# Designing a minibinder against YedF

Our site has a landmark: a glutamate near the end of the target chain, where a loop and two helices of the binder converge. The target is the bacterial sulfurtransferase-like selenium metabolism protein YedF, and the binder is a helical protein of 76 residues.

Here is the target: MKQNVFLVVSTDAMGKEEEIGKIVIKNFFETIKATKGIPHTIFFLNAGVKLTTVNKEMISILKEIESMGAEIYSCGTCLEYYNLESKLMVGHRGASTQVVEAFDEFKKVIWV

And here is the starting design: SLSVKERLDRQEAVMTKPESKELQKVYREIMLENFKDAEDVRRNYSIFWEMKFEFKKKGGSAEEFKKAFEKVVKAQ

Co-folded model of the target and the binder:
């Protein structure tokens, strides 16, 4: 669980094919949960903020990951864009400066 | 779920730069003084990152950061 990893999630579906991409991103987070390979921080932006607000299955998975110690944030500007600021169901509002500053503090900054 | 102390310990573990470690210690002190709930620590941490960025940009001191951050936290 001690991972010095900052994970940026910029999409609600991995890859260009939306239907399979939604399956892949769910399996990705289920694997993180099952292996306990918890990133230190998970930062959602762009369409990824749908995963912390409206995707019930993902909200449940992310709540478990948060309970294991992950810091979960969603970009405030992105939440406002999608009219989802009041709909955040897991994690907290964050700012894009956290992502840029993470370049200096984390061993790995991973973008998906 | 993590306690306030456990959450702060996890947040501090990644800091490598001396000035970041110094500001993280200030953050820890203020969180422990004002909050008993780990959710408040999580909520305030994004504010901490924003203010840390601004103070590093301006060349501000840890003492100036502490005053400004305490003011923001207490105004909530």
């Amino acid at each position: 669980m001690k991972q010095n990893v900052f994970l940026v999630v910029s999409t609600d579906a991995m890859g260009k094919e939306e239907e399979i991409g939604k399956i892949v991103i769910k399996n990705f987070f289920e694997t993180i949960k099952a292996t306990k390979g918890i990133p230190h921080t998970i930062f959602f932006l762009n369409a990824g903020v749908k995963l912390t607000t409206v995707n019930k299955e993902m909200i449940s998975i992310l709540k478990e990951i948060e309970s294991m110690g992950a810091e979960i944030y969603s970009c405030g500007t992105c939440l406002e864009y999608y009219n989802l600021e009041s709909k955040l169901m897991v994690g907290h509002r964050g700012a894009s400066t956290q992502v840029v500053e993470a370049f200096d503090e984390f061993k790995k900054v991973i973008w998906v | 779920s993590l306690s306030v102390k456990e959450r702060l310990d996890r947040q501090e573990a990644v800091m490598t730069k001396p000035e970041s470690k110094e500001l993280q210690k200030v953050y820890r002190e203020i969180m422990l003084e004002n909050f008993k709930d780990a959710e408040d620590v999580r909520r305030n941490y994004s504010i901490f990152w924003e203010m840390k960025f601004e103070f590093k940009k301006k060349g501000g001191s840890a003492e100036e950061f502490k005053k400004a951050f305490e003011k923001v936290v207490k105004a909530q």

Binder helix 1 lies against the target's His40, Gly69 and Glu71, and the following loop meets our landmark, Glu105. Helix 3 runs past the target's Tyr73 and His92 toward Glu101.

All the structures and outcomes here are computed predictions, and real binding may differ. We compare each variant with the baseline, the best design so far.

## F53H

We begin in helix 3 with F53H, and computed binding stays about level. The binder's Phe53 rests against the target's Thr97 and Glu101. Histidine does the same and adds a hydrogen bond to Glu101, while binder Lys56 gains a salt bridge to that glutamate. These additions bring no clear benefit, so we keep the starting design.

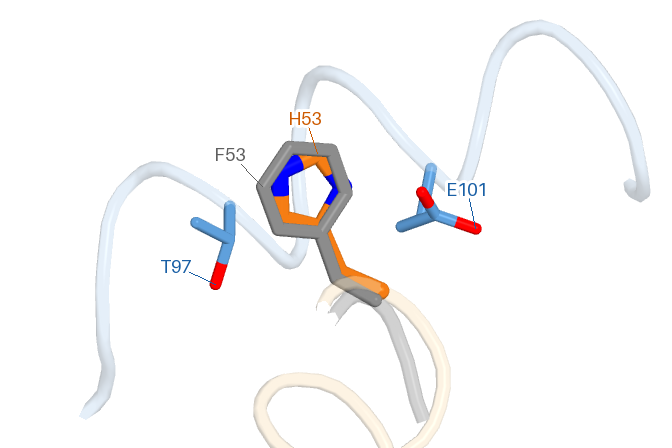
F53H beside Thr97 and Glu101, with the old side chain in gray, the new one in orange and target residues in blue. These views use one predicted model apiece and draw its polar contacts as dashes; the text goes by what most predictions agree on, which may be fewer bonds.

## K52V

Next door, K52V is predicted to weaken binding. The binder's Lys52 forms a salt bridge with target Glu101, and with valine there, the binder cannot be placed reliably. A short, uncharged side chain probably serves this acidic patch poorly. Lysine stays.

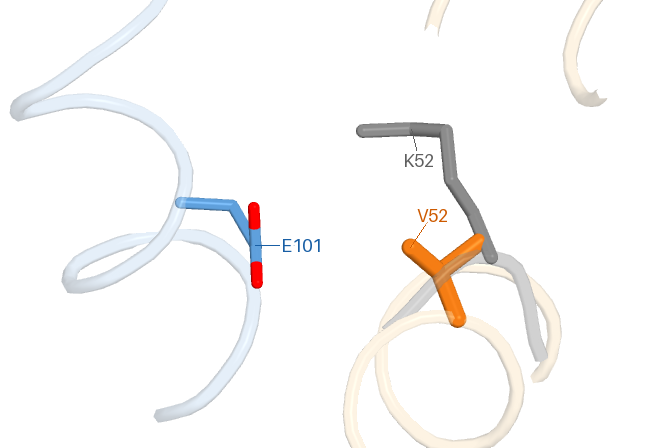
K52V near the target's Glu101.

## T16N and F53H

Now we pair T16N, in the loop, with F53H, and the modelled interface improves. Like threonine, Asn16 bonds to target Glu105 through its own backbone, but it adds a hydrogen bond to the glutamate's backbone. Binder Lys17 also gains a backbone hydrogen bond and packing there, and His53 again bonds to target Glu101.

Since F53H alone changes little, we may suspect the loop, although T16N is not tested by itself. Both substitutions enter the baseline.

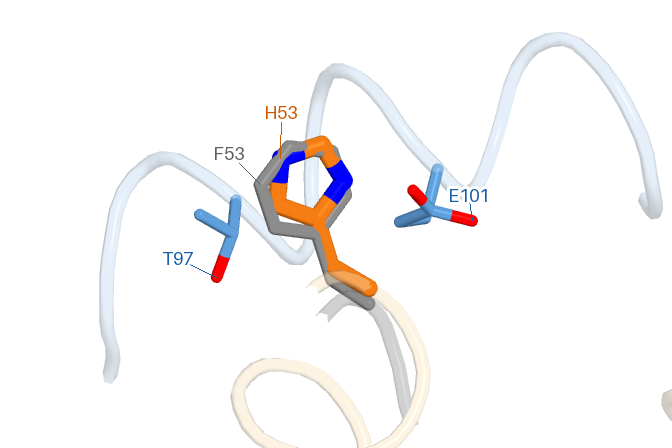
F53H, one of the paired substitutions, with the target's Thr97 and Glu101.

## S46N

With S46N, in the middle of helix 3, computed binding goes down sharply. The binder's Ser46 hydrogen-bonds to the backbone of target Arg93, whereas the asparagine variant has no dependable bound arrangement. Asparagine can make hydrogen bonds too, so the likely trouble is its size this close to the target's main chain. We keep serine.

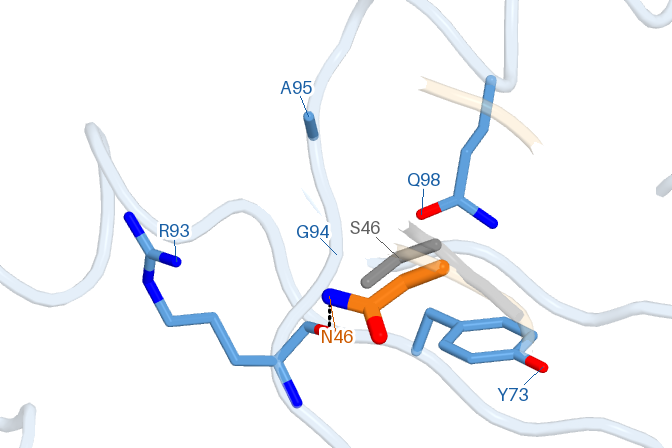
S46N among the target's Tyr73, Arg93, Gly94, Ala95 and Gln98.

## R10Q

Over in helix 1, R10Q scores below the baseline. The binder's Arg10 reaches the backbone of target Pro39, His40 and Gly69, a natural job for a long side chain tipped with hydrogen-bond donors. Glutamine keeps the Gly69 bond and the one from its own backbone to His40, and picks up target Lys2. But it gives up the bonds to the Pro39 and His40 backbone and the packing on His40 and Gly69, which plausibly explains the drop.

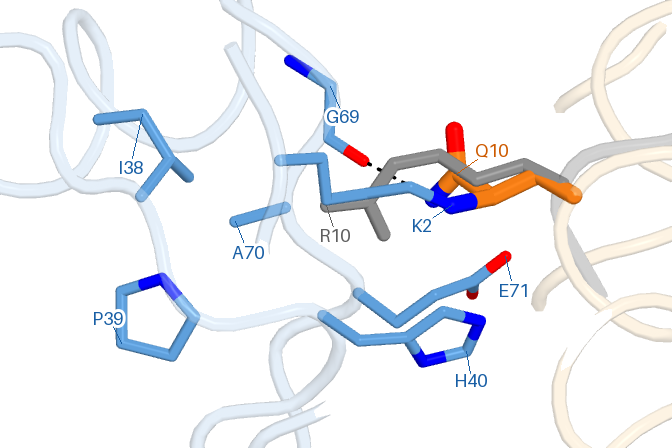
R10Q with the target's Lys2, Pro39, His40 and Gly69.

## R10E

At the same position, R10E is predicted to impair binding severely. Arginine's network gives way to a complex too uncertain to read. Glutamate cannot donate hydrogen bonds to backbone carbonyls, and it would bring negative charge near target Glu71, so we can infer why it fares worse than glutamine. Arg10 remains.

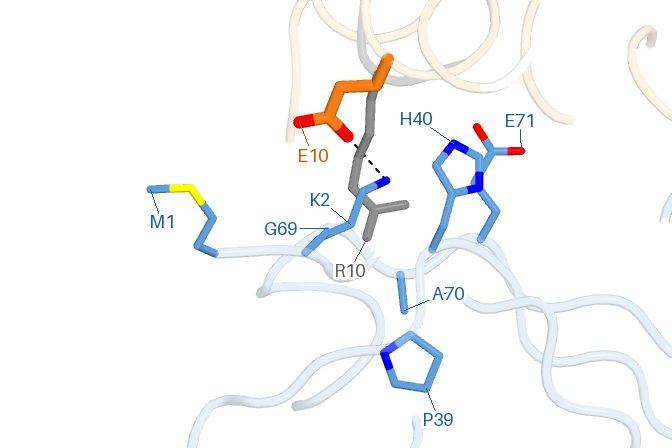
R10E with the target's Pro39, His40, Gly69 and Glu71.

## E50V

Back in helix 3, E50V is predicted to strengthen binding. Glu50 lies against target Ala95, while valine leans on Thr97. Notice what happens a turn away: binder Ser46 trades its bond to the target's Arg93 backbone for bonds to Gln98 and the Ala95 backbone. A compact, neutral side chain may let the helix settle better on this acidic face. We carry Val50 forward.

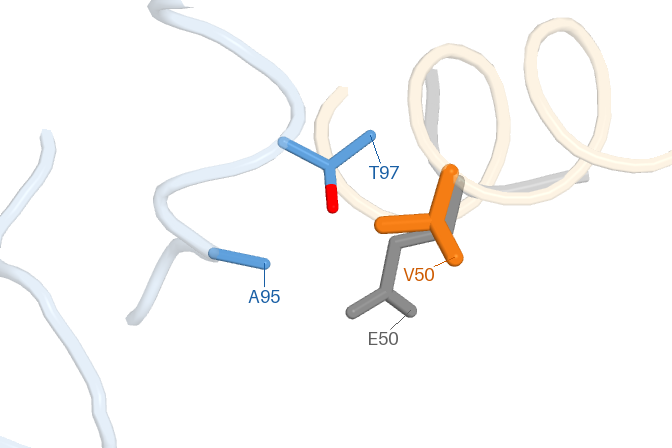
E50V beside the target's Ala95 and Thr97.

## Q11H

The helix 1 substitution Q11H scores about the same as the baseline. Histidine, like glutamine, touches target Glu71 and hydrogen-bonds to it. Elsewhere, binder Arg7 gains bonds to the target backbone, while Arg10 and the loop give up some contact. These shifts may cancel, and we retain Gln11.

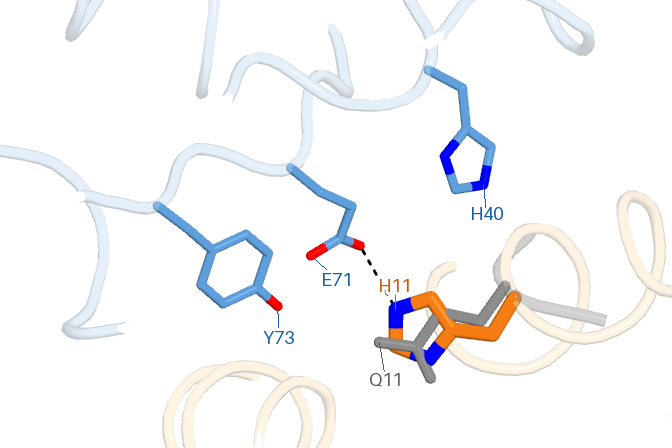
Q11H near the target's His40, Glu71 and Tyr73.

## W49N

When we make W49N in helix 3, the modelled interface deteriorates badly. The binder's Trp49 spreads its ring across target Gln98, Glu101, Glu105 and Phe106. With asparagine, no trustworthy docking emerges, presumably because a small amide cannot cover that surface. Tryptophan stays.

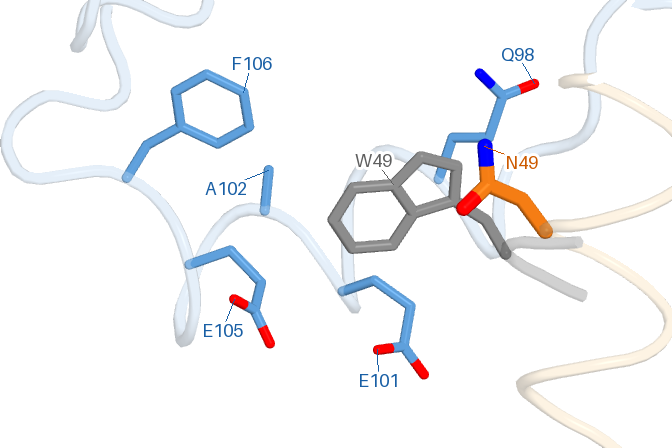
W49N facing the target's Gln98, Glu101, Ala102, Glu105 and Phe106.

## R7E

Reversing a charge in helix 1 with R7E leaves computed binding essentially unchanged. Arg7 has a salt bridge to target Glu71 and a bond to the Gly69 backbone. Glutamate loses both and sits near the like charge of Glu71. However, binder Arg10 now pairs with Glu71, which may compensate. The baseline keeps Arg7.

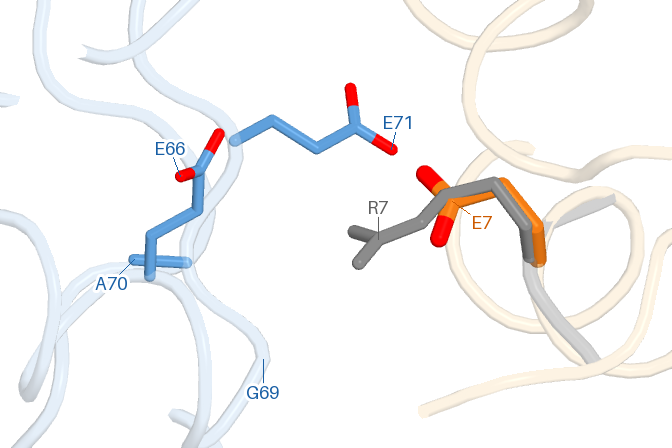
R7E with the target's Glu66, Gly69, Ala70 and Glu71.

## R10Y and R43A

This variant combines R10Y in helix 1 with R43A in helix 3, and it scores far below the baseline. Arg10 is closely engaged with the target backbone, whereas Arg43 only grazes target His92. The variant's placement is too doubtful to supply new contacts. Our earlier results make the loss of Arg10 the likelier cause, but we cannot separate the two substitutions, and neither is kept.

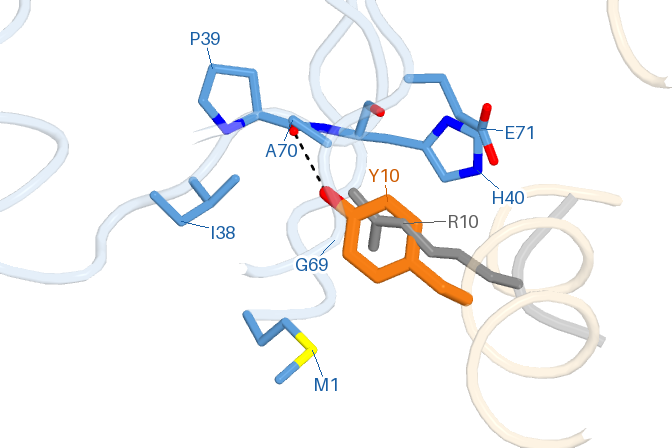
R10Y with the target's Pro39, His40, Gly69 and Glu71.

## S46I

S46I is predicted to weaken binding greatly. By now the binder's Ser46 nestles against target Tyr73 and Gln98, bonding to Gln98 and the Ala95 backbone. Isoleucine removes the hydroxyl and adds bulk, and no convincing complex results. Both a polar and a nonpolar replacement have failed, which suggests that space is tight.

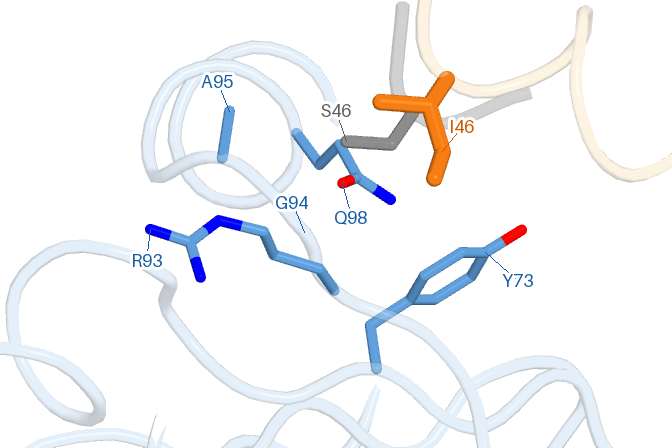
S46I among the target's Tyr73, Ala95 and Gln98.

## R42V

With R42V, a turn earlier in helix 3, computed binding goes up substantially. Arg42 lies against target Glu66 and His92 and forms a salt bridge with Glu66. Valine gives up that bridge, keeps the backbone hydrogen bond to target Tyr73, and fits against Glu71, Tyr73 and His92.

A short hydrophobic group seems to suit these rings better than a long charged one. The effects also spread: binder Arg7 leaves target Glu71 for the Glu66 backbone, and binder Lys17 gains a salt bridge to target Asp104. This becomes our baseline.

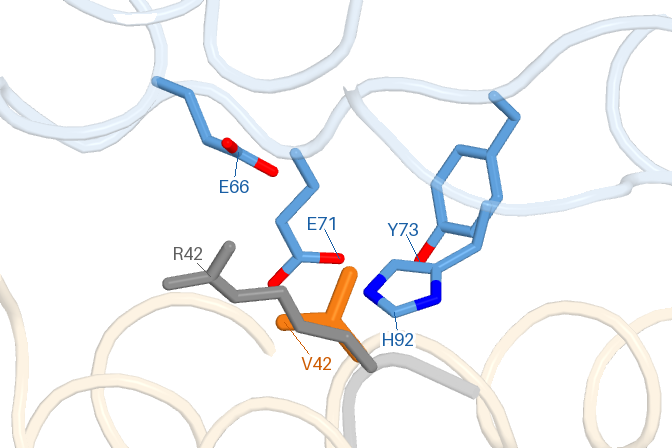
R42V with the target's Glu66, Glu71, Tyr73 and His92.

## R7F

Returning to helix 1 with R7F, we find that the modelled interface deteriorates markedly. Arg7 now bonds to the backbone of target Glu66 and Gly69, while phenylalanine simply rests on Glu71. Binder Leu2 and Arg10 lose packing as well.

Remember that glutamate was tolerated here, albeit in an earlier baseline. Losing arginine may therefore matter less than adding a rigid ring that disturbs its neighbours. We keep Arg7.

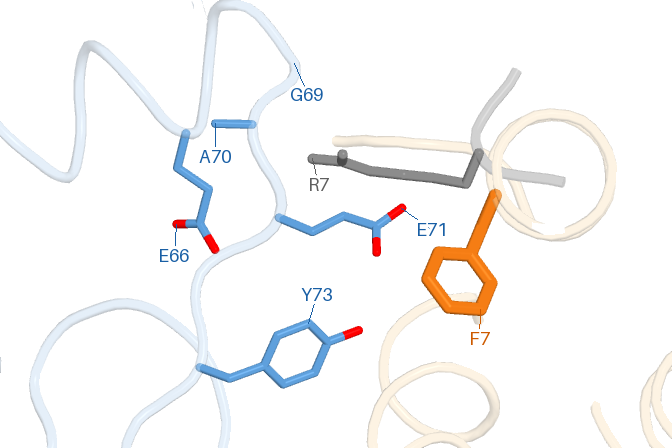
R7F near the target's Glu66, Gly69 and Glu71.

## W49M

W49M is predicted to impair binding. In this baseline, Trp49 covers target Gln98, Glu101, Ala102, Glu105 and Phe106, and methionine retains only Glu101. Hydrophobic character alone appears insufficient without the breadth of the ring, so tryptophan stays.

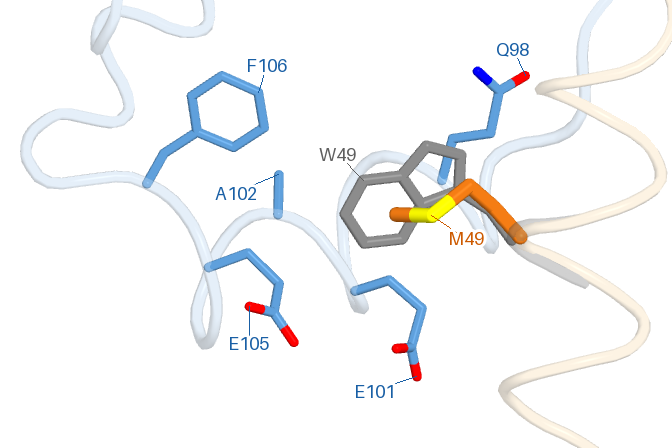
W49M facing the target's Gln98, Glu101, Ala102, Glu105 and Phe106.

## E39F

Early in helix 3, E39F scores far below the baseline. The binder's Glu39 hydrogen-bonds to target His92, though it also sits near the like charge of Glu66. Phenylalanine would relieve that repulsion, yet the binder's position becomes uncertain. The lost bond or the added bulk could be responsible, and the contacts cannot tell us which. Glu39 remains.

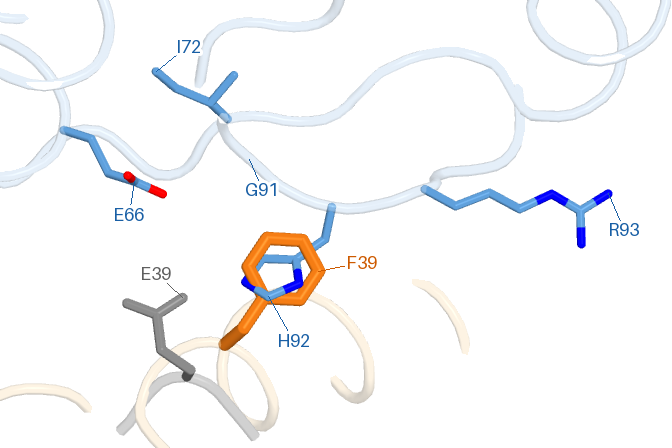
E39F, laid onto the earlier design's pose, near the target's Glu66 and His92.

## H53F

Undoing an earlier substitution with H53F makes little difference to computed binding. Either ring lies against target Thr97 and Glu101, and only histidine's hydrogen bond to Glu101 disappears. This supports our suspicion that T16N supplied the gain when the two came together. His53 stays in the baseline.

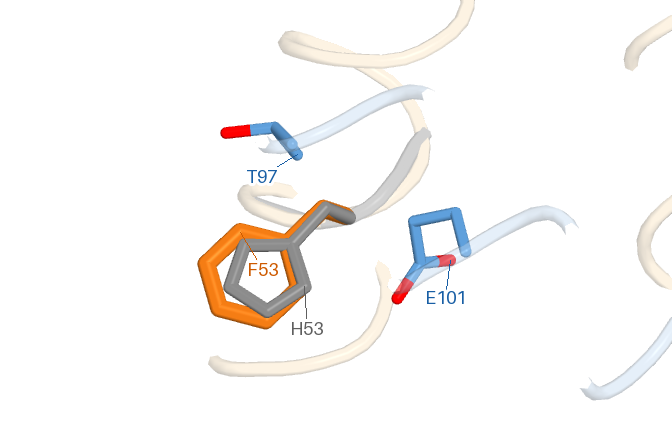
H53F beside the target's Thr97 and Glu101.

## K17D

In the loop, K17D sends computed binding down. Aspartate preserves the backbone hydrogen bond to target Glu105, but loses lysine's packing and salt bridge with Asp104 and puts negative charge beside Glu105. Binder Lys56 also loses its bridge to target Glu101. Charge mismatch is the likely explanation, and we keep lysine.

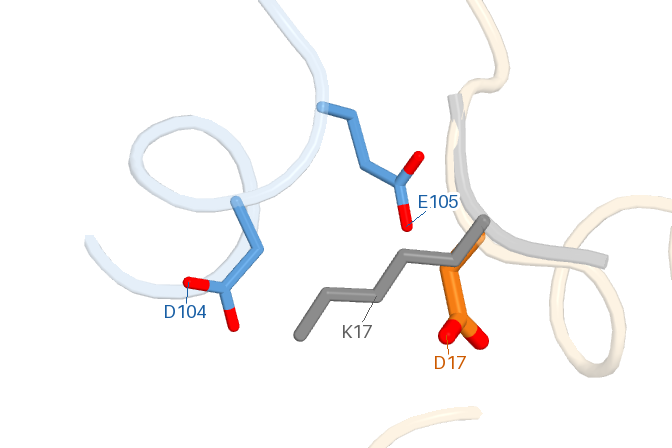
K17D next to the target's Asp104 and Glu105.

## W49K and V50F

Together in helix 3, W49K and V50F are predicted to weaken binding by a wide margin. Lys49 forms salt bridges with target Glu101 and Glu105, but lacks tryptophan's packing against Ala102, Glu105 and Phe106. Phe50 only brushes target Thr97, where valine sat snugly. Lost ring coverage would fit the other variants at position 49, though Phe50 may contribute. Neither is adopted.

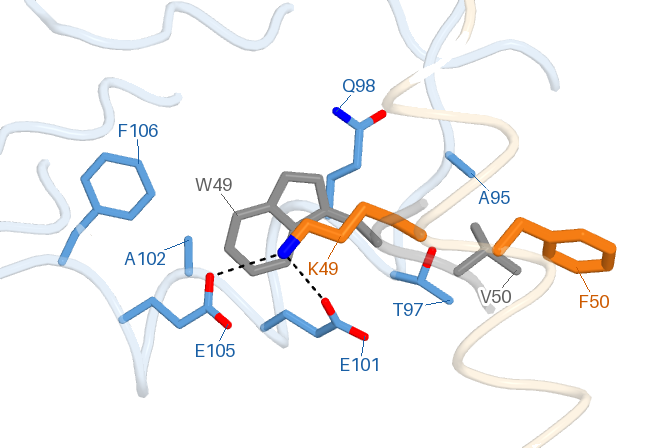
W49K and V50F with the target's Thr97, Gln98, Glu101, Glu105 and Phe106.

## The design with T16N, R42V, E50V and F53H

Our best design carries these four substitutions. It scores far above the starting design, and its interface is predicted with confidence.

Here is its sequence: SLSVKERLDRQEAVMNKPESKELQKVYREIMLENFKDAEDVVRNYSIFWVMKHEFKKKGGSAEEFKKAFEKVVKAQ

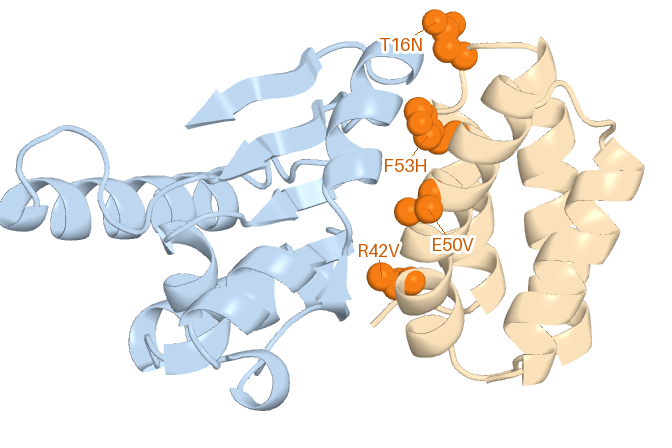
The whole final complex, with the target in pale blue, the binder in pale orange and side chains that differ from the start as orange spheres.

So what does YedF want from a binder? The predictions favor arginine at binder position 10, bonding to the target backbone around His40 and Gly69, and a broad tryptophan at 49, covering the target from Gln98 to Phe106. Along helix 3 they favor compact side chains, with valine at 42 and 50 and serine at 46. They also prefer glutamate to phenylalanine at 39, beside target His92.

Facing the target's acidic Glu101, Asp104 and Glu105, the predictions favor lysines at binder positions 17 and 52, and probably asparagine at 16. There is more freedom at 53, which takes histidine or phenylalanine, and at 11, which takes glutamine or histidine.

They argue against replacing Arg10 or Trp49, enlarging Ser46, putting phenylalanine at 7, or placing an acid at 17. And although this surface is acidic, a salt bridge is not always the best use of a position: at 42, modelled binding is much stronger with a small, closely packed valine.